# Tuning a nanobody against Paenibacillus thioredoxin

The target is a thioredoxin from Paenibacillus, one of a family of small proteins that reduce disulfide bonds.

Target sequence: MAIQHATDSTFQGLLQIEGVAVVNFWAAWCGPCKMFAPVLEEFEREANDSIRVIKVNVDENPITSDKFQIMSIPTTIIFKDGKLIYKEPGILPKSVLAQLTASEWNGKWWVSL

Starting nanobody (VHH): EVQLVESGGGLVQPGGSLRLSCTTSTSLSGFSETGWYRQAPGKQRELVASISRGGSTTYADSMKGRFTISRDNARNTVFLEMNNLTTEDTAVYYCNAETLSRRLGYELYWGQGTQVTVSS

This is the structural model for those sequences.
Amino acid sequence: MAIQHATDSTFQGLLQIEGVAVVNFWAAWCGPCKMFAPVLEEFEREANDSIRVIKVNVDENPITSDKFQIMSIPTTIIFKDGKLIYKEPGILPKSVLAQLTASEWNGKWWVSL
Amino acid sequence: EVQLVESGGGLVQPGGSLRLSCTTSTSLSGFSETGWYRQAPGKQRELVASISRGGSTTYADSMKGRFTISRDNARNTVFLEMNNLTTEDTAVYYCNAETLSRRLGYELYWGQGTQVTVSS
């Protein structure tokens, strides 16, 4: 499954999935976002069909970015069955992405409130 | 359990009008946003119109001036009035609701959809 590039009008529809949505907020001027991109691409290539990888360019999609209060980039938000279970700024290792998206994982360890 | 039930879809001629209704099983004041999306065959599900808890409305550019979202909080119902319909408006229309709290509480709910077909 290829990485999906959301817009403000398509984002909620892309969350309509039986499974996990991994959302990456990024921008072209963001150096750390460039370092994270190949990690995210490798993760997507190895992910099963129940995992959808979504990228949201914050310069092009201010409504979605403002809704989730994206204060720094890159930021990863993970949704399971339409429910937010994880939100954290920064680059993540592929192994952490795999752990957060595993079917047994329930989000208790990483959800920041 | 939150349930959203759409009604009002059907077959209409080009230039015609329809009013869609979405009744929610819980108070509309419990949602940060409610609204309408549509999905035509082979296309992504896309925003048509939404209304916030405070009453602010948002419309997709292609619907501007033809569609009106409104609500009746007492009846837990959100409406979409669609005017000057064209064949390009043919799609399944989905009611949508979301909750968003100060903390990381976010949930997204969908109805089953109602078919709108614009055909002469």

The site spans the target's helical residues Q12, G13, L15, K67 and F68, strand residues F79, K83 and L84, and loop residues including S9, Q16 and G82. The binder's framework meets the stretch from S9 to Q16, while its CDR3 loop reaches across to K67 and L84. Numbering is sequential along each chain and follows no antibody scheme.

Every structure and outcome here is a computed prediction, and no binding has been measured. Each mutant makes its swaps in the current lead, the best binder so far.

## CDR3 along the target's strand and helices

Q: What happens with L104F and L108T together? Binder L104 has no steady contact, while L108 rests on target Q12 and L15 and shares a backbone hydrogen bond with G82.

A: The mutant ranks lower than the start. T108 keeps the backbone bond and hydrogen-bonds to Q12 but leaves L15, and binder N96 replaces Y37 as another Q12 partner. Lost nonpolar packing may be the cost, though neither swap is isolated.

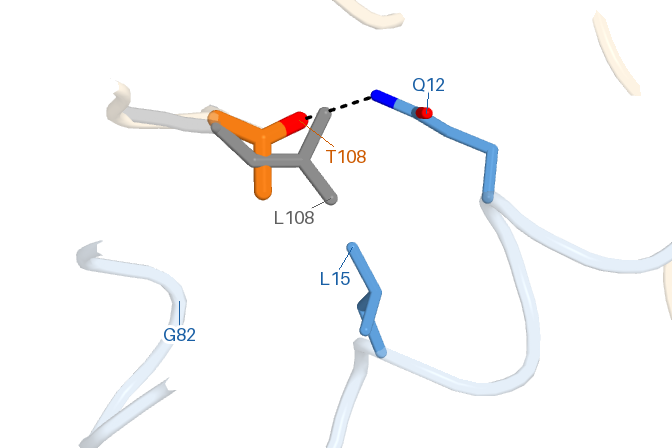
L108T beside Q12, L15 and G82, with the old side chain gray, the new one orange and target residues blue. Throughout, dashed lines are the polar contacts of just the one model drawn; the description keeps to bonds found in a majority of the models.

Q: Binder E107 lies against target K83. What does E107P do?

A: It is expected to reduce affinity sharply, and no reliable bound arrangement emerges. Proline may distort the backbone between binder residues 106 and 108, which both hydrogen-bond to the target's main chain.

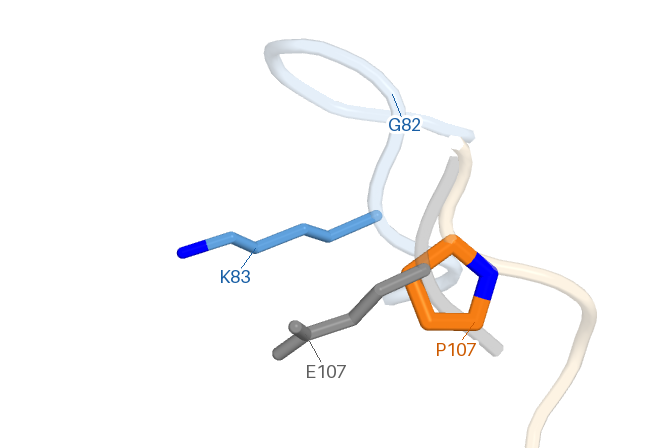
E107P laid onto the earlier design's pose, near target G82 and K83.

Q: Binder L100 touches target K67. How does L100M fare?

A: It ranks higher and becomes the current lead. M100 reaches both K67 and F68, and binder Q44 gains a hydrogen bond to target Q4. The longer, flexible side chain probably fits better against the aromatic ring.

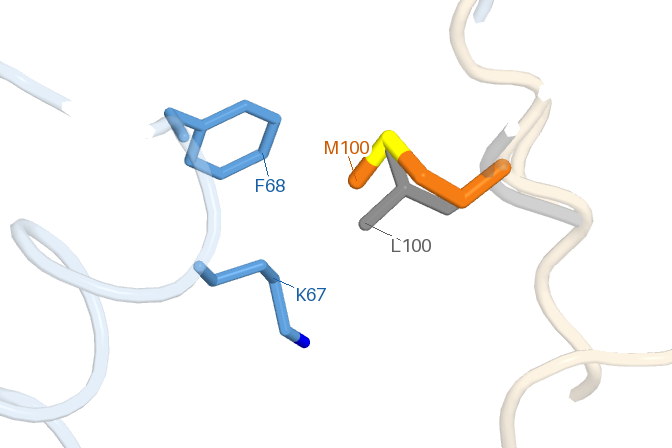
L100M with target K67 and F68.

## Around target Q12, K67 and K83

Q: What about N96G with L108E? Binder N96 only grazes target Q12, while L108 contacts Q12, L15 and G82.

A: By the model, this mutant is far less likely to bind, and its placement is uncertain. A charge beside nonpolar L15 is a plausible cause, though glycine could also loosen the loop.

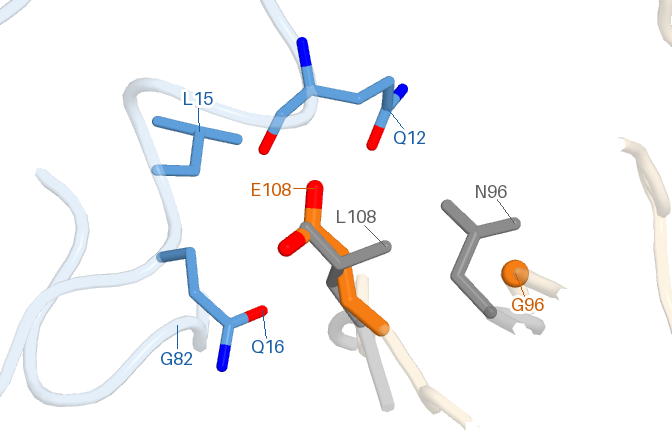
L108E and N96G with target Q12, L15, Q16 and G82.

Q: In the current lead, E107 forms a salt bridge with target K83. What follows from E107M?

A: The mutant is predicted to bind more weakly. M107 still touches K83, and binder N96 gains a hydrogen bond to Q12, but that apparently does not make up for removing the negative charge near the lysine.

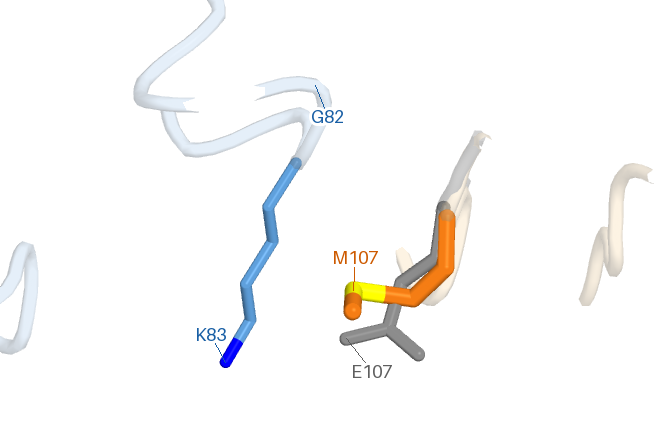
E107M with target G82 and K83.

Q: What if E98S, Y106W and L108G are combined? Binder E98 hydrogen-bonds to target Q12 and pairs with K67. Y106 lies on F68, F79 and L84, and L108 on Q12 and L15.

A: The calculation strongly disfavors the set and finds no convincing pose. A salt bridge and two packing residues change at once, so no single swap can be blamed.

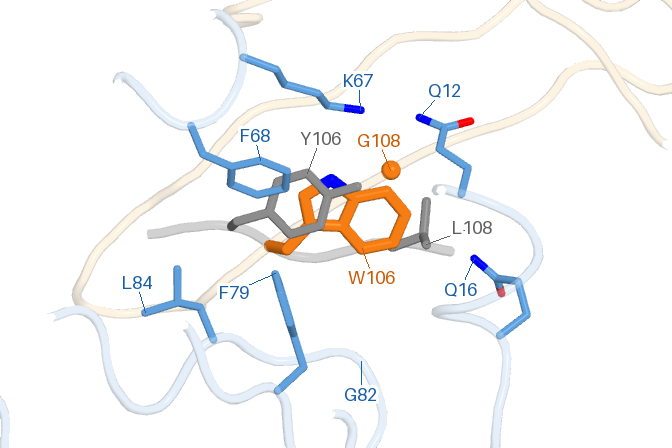
Y106W and L108G amid target Q12, K67, F68, F79 and L84.

Q: How does E98W fare alone, replacing the binder's partner for target Q12 and K67?

A: It ranks far lower, with no dependable placement. Tryptophan cannot form the salt bridge, and its bulk may crowd this polar spot.

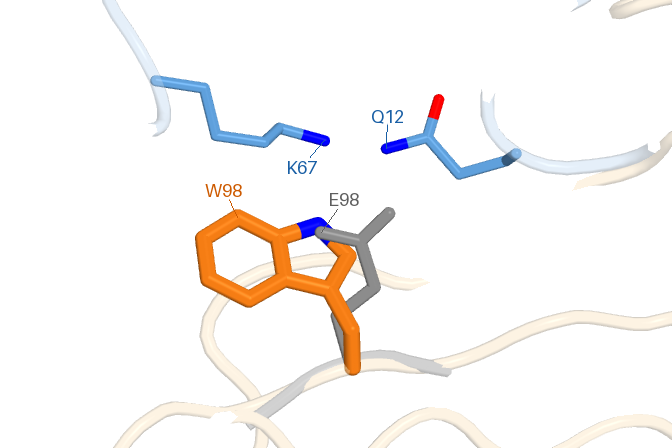
E98W laid onto the earlier design's pose, near target Q12 and K67.

Q: Binder N96 brushes target Q12, and L108 sits on Q12 and L15. What do N96D and L108M do?

A: Together they are expected to reduce affinity greatly. D96 still brushes Q12, while M108 contacts L15 and G82 but leaves Q12. The hydrogen bonds from binder Y37 to Q12 and Q44 to Q4 disappear, so either swap may be disturbing the wider fit.

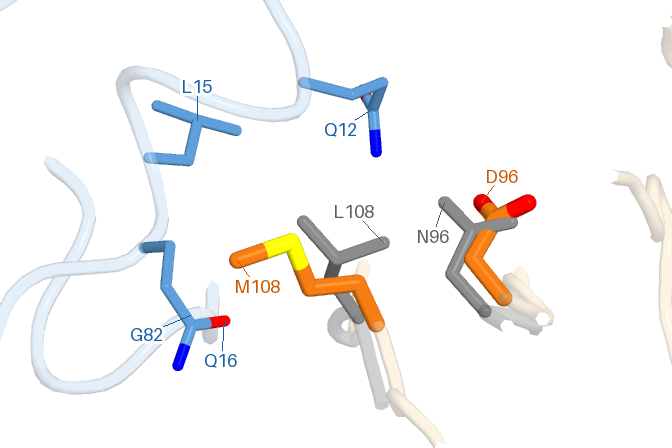
L108M and N96D with target Q12, L15, Q16 and G82.

Q: Binder E98 and E107 pair with target K67 and K83, respectively. What comes of E98H plus E107H?

A: Predicted binding is much weaker, and the model cannot settle on a complex. Histidine is mostly uncharged at neutral pH, so it probably replaces neither salt bridge.

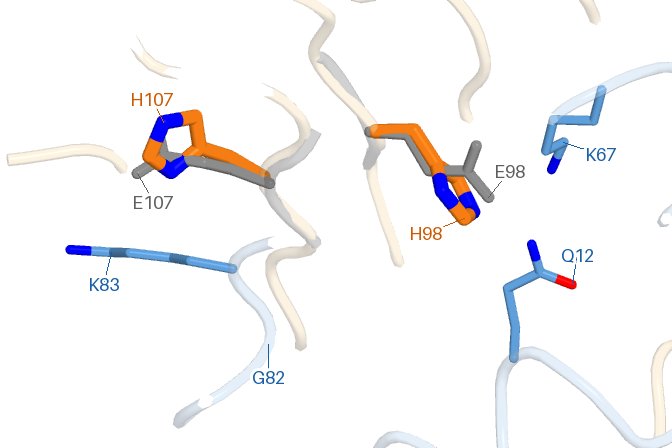
E98H and E107H laid onto the earlier design's pose, near target Q12, K67, G82 and K83.

Q: And E98Y, at the binder position linking target Q12 and K67?

A: This mutant is heavily disfavored by the calculation and has no trustworthy pose. Tyrosine can hydrogen-bond, which suggests that glutamate's charge or slimmer shape is what matters.

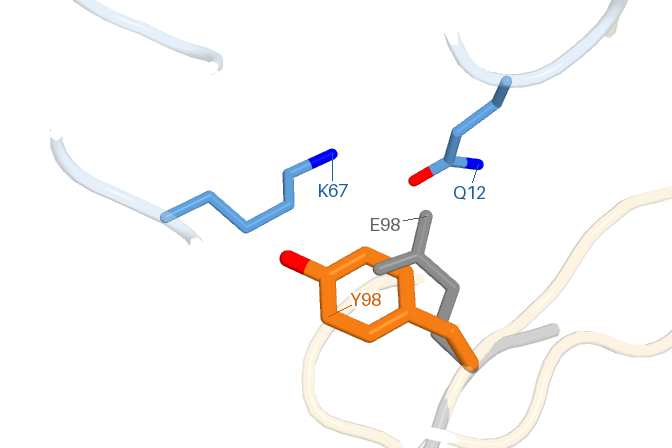
E98Y with target Q12 and K67.

## The nonpolar patch at target L15, F68 and F79

Q: Binder Y106 covers target F68, F79 and L84, with a backbone hydrogen bond to L84. What does Y106A do?

A: It leaves the design far less likely to bind, by the model, with no clear placement. Alanine is presumably too small to cover this patch.

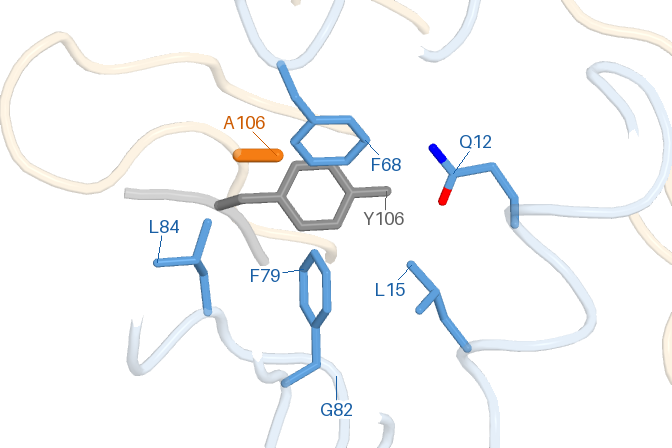
Y106A with target Q12, L15, F68, F79, G82 and L84.

Q: What about E98K, M100F and Y106F together? Binder E98 contacts target Q12 and K67, M100 touches K67 and F68, and Y106 covers F68, F79 and L84.

A: The mutant ranks lower, and it docks elsewhere. K98 meets target W29, F100 meets P32, and F106 lies on W29, C30 and P32 with a backbone bond to I73. Repulsion between K98 and K67 may contribute to the move, but the result says little about either phenylalanine at the original site.

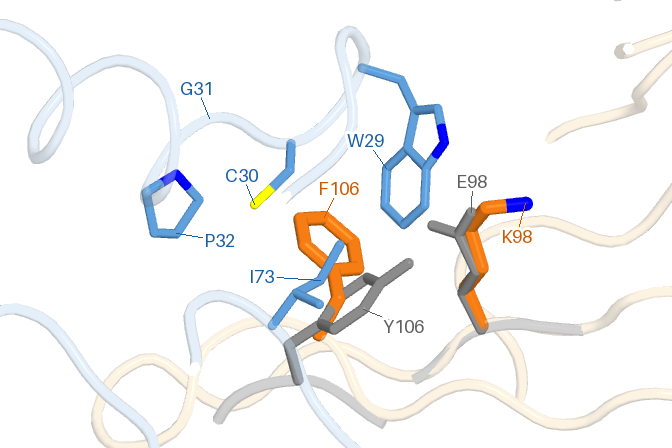
Y106F and E98K near target W29, C30, P32 and I73, with the old binder laid onto the new pose.

Q: How does Y106S fare, replacing the binder's ring on target F68, F79 and L84?

A: A large drop in affinity is expected, and the pose is unresolved. Serine retains a hydroxyl, so this result, like the alanine one, points to the missing ring.

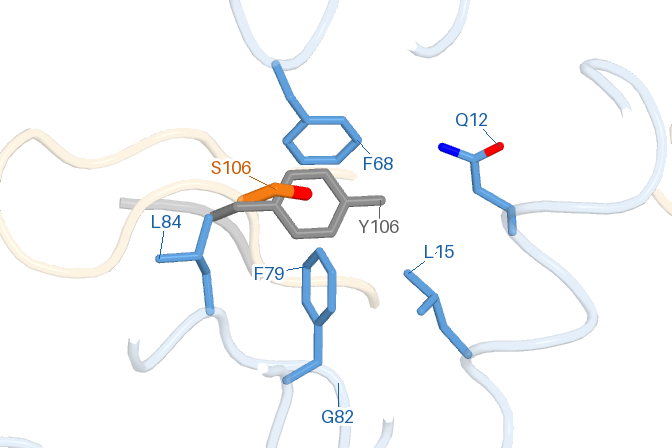
Y106S laid onto the earlier design's pose, near target F68, F79 and L84.

Q: Binder L108 presses on target Q12 and L15. What does the isomeric swap L108I do?

A: It is predicted to bind more weakly. I108 keeps L15 and the backbone bond to G82 but loses Q12. Branching nearer the backbone may suit this space less well.

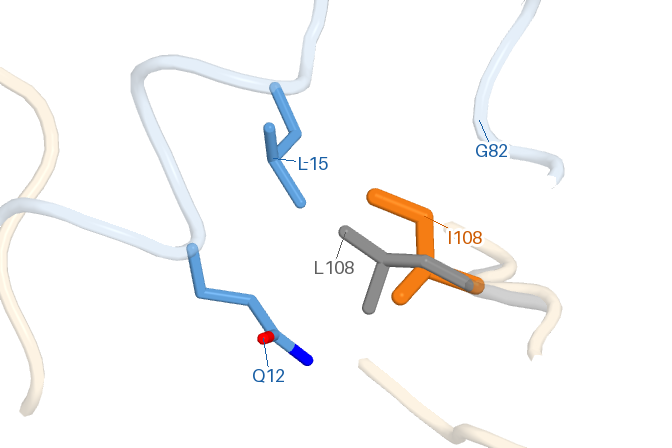
L108I with target Q12, L15 and G82.

Q: What does L108E do alone, at the same contact with target Q12 and L15?

A: It ranks far lower, and no credible complex forms in the model. The swap is thus damaging even without N96G, probably because burying a carboxylate against L15 is costly.

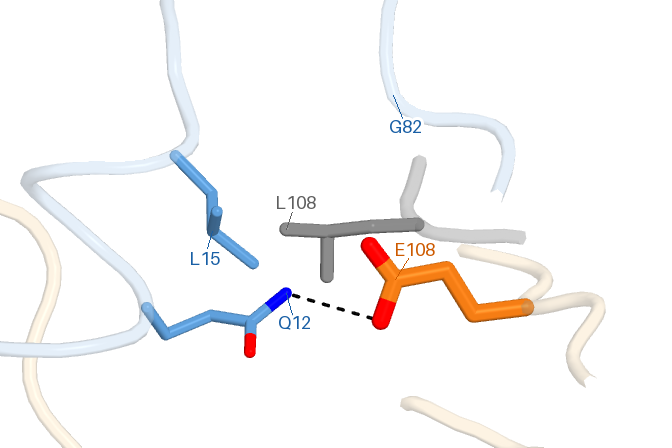
L108E with target Q12, L15 and G82.

## The CDR3 turn and its flanks

Q: Binder L104 makes no lasting contact with the target. What happens with L104G?

A: The calculation favors it, and it joins M100 in the current lead. G104 only skims target L84, so contacts hardly explain the gain. Glycine may ease the loop's turn.

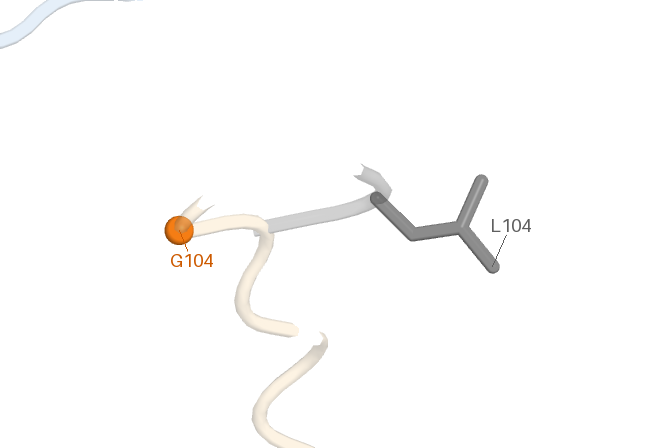
L104G, with the old binder laid onto the new pose.

Q: Neither T99 nor G105 of the binder steadily touches the target. What do T99D and G105D do?

A: The pair is expected to enhance affinity, and both are carried forward. Neither aspartate makes a steady contact. Binder E98 regains a hydrogen bond to Q12 that the preceding lead lacks, while E107 loses its salt bridge to K83. The effect may be indirect, through loop shape or overall charge.

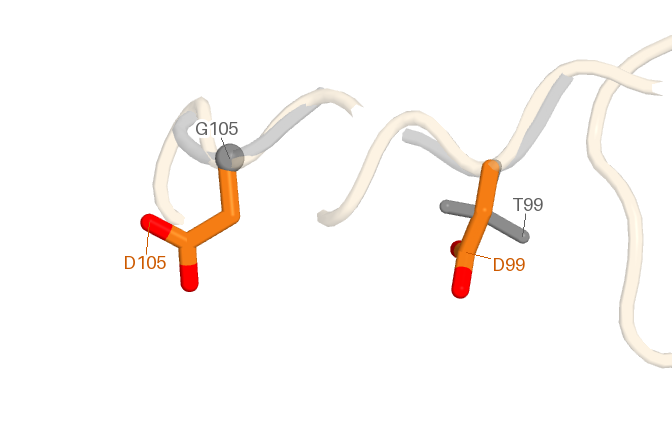
T99D and G105D in the binder.

Q: How do S101T, R102P and L108F fare together? Binder S101 and R102 have no steady contacts, while L108 meets target Q12, L15 and G82.

A: The mutant is predicted to bind more tightly and becomes the current lead. F108 lies on L15 and G82 and keeps the backbone bond, while T101 and P102 stay off the target. Binder Y106 gains a hydrogen bond to Q12 as Y37 and E98 lose theirs. The ring may fill space better, or proline may stiffen the loop, but the effects cannot be separated.

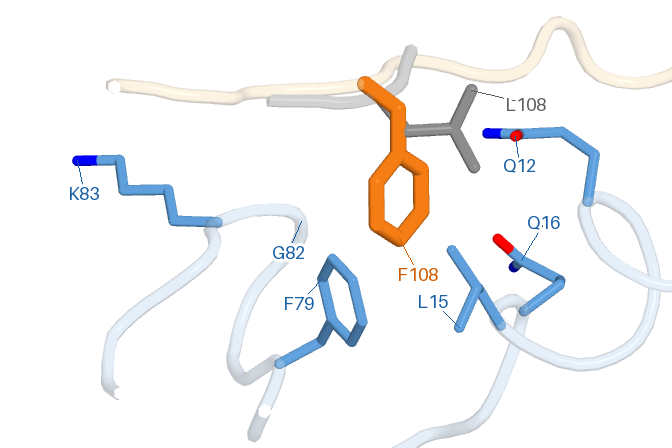
L108F with target Q12, L15, Q16, F79, G82 and K83.

## The whole interface

The best design overall carries T99D, L100M, S101T, R102P, L104G, G105D and L108F, and it ranks far higher than the start.

Its sequence: EVQLVESGGGLVQPGGSLRLSCTTSTSLSGFSETGWYRQAPGKQRELVASISRGGSTTYADSMKGRFTISRDNARNTVFLEMNNLTTEDTAVYYCNAEDMTPRGDYEFYWGQGTQVTVSS

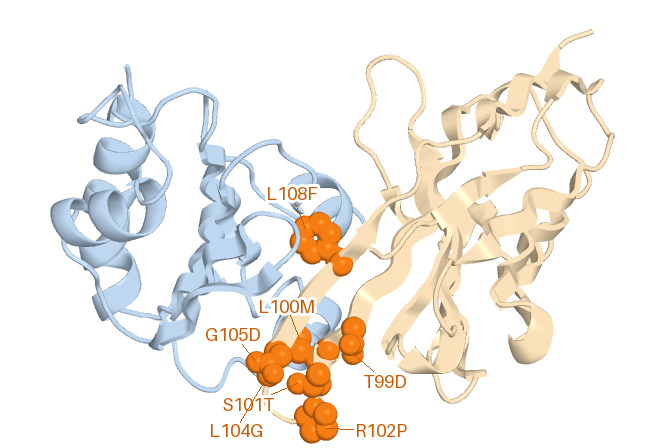
The final complex, with the target pale blue, the binder pale orange and side chains that differ from the start as orange spheres.

The predictions favor a CDR3 whose backbone bonds to target L84 and G82 through positions 106 and 108. They favor tyrosine at 106 over F68, F79 and L84, and a well-fitting nonpolar residue at 108 against L15: leucine, or phenylalanine alongside T101 and P102. Glutamate is preferred at 98 for target K67 and at 107 beside K83, although the latter salt bridge does not persist. Methionine at 100 extends the packing to F68.

Binder framework residues Y37, Q44, R45, L47 and W110 cover the target from S9 to Q16, but no swap tests them. The room for change lies mainly in the CDR3 turn, where glycine at 104 is favored. The predictions argue against small side chains at 106, aromatic ones at 98, proline or methionine at 107, and glutamate or, less severely, isoleucine at 108.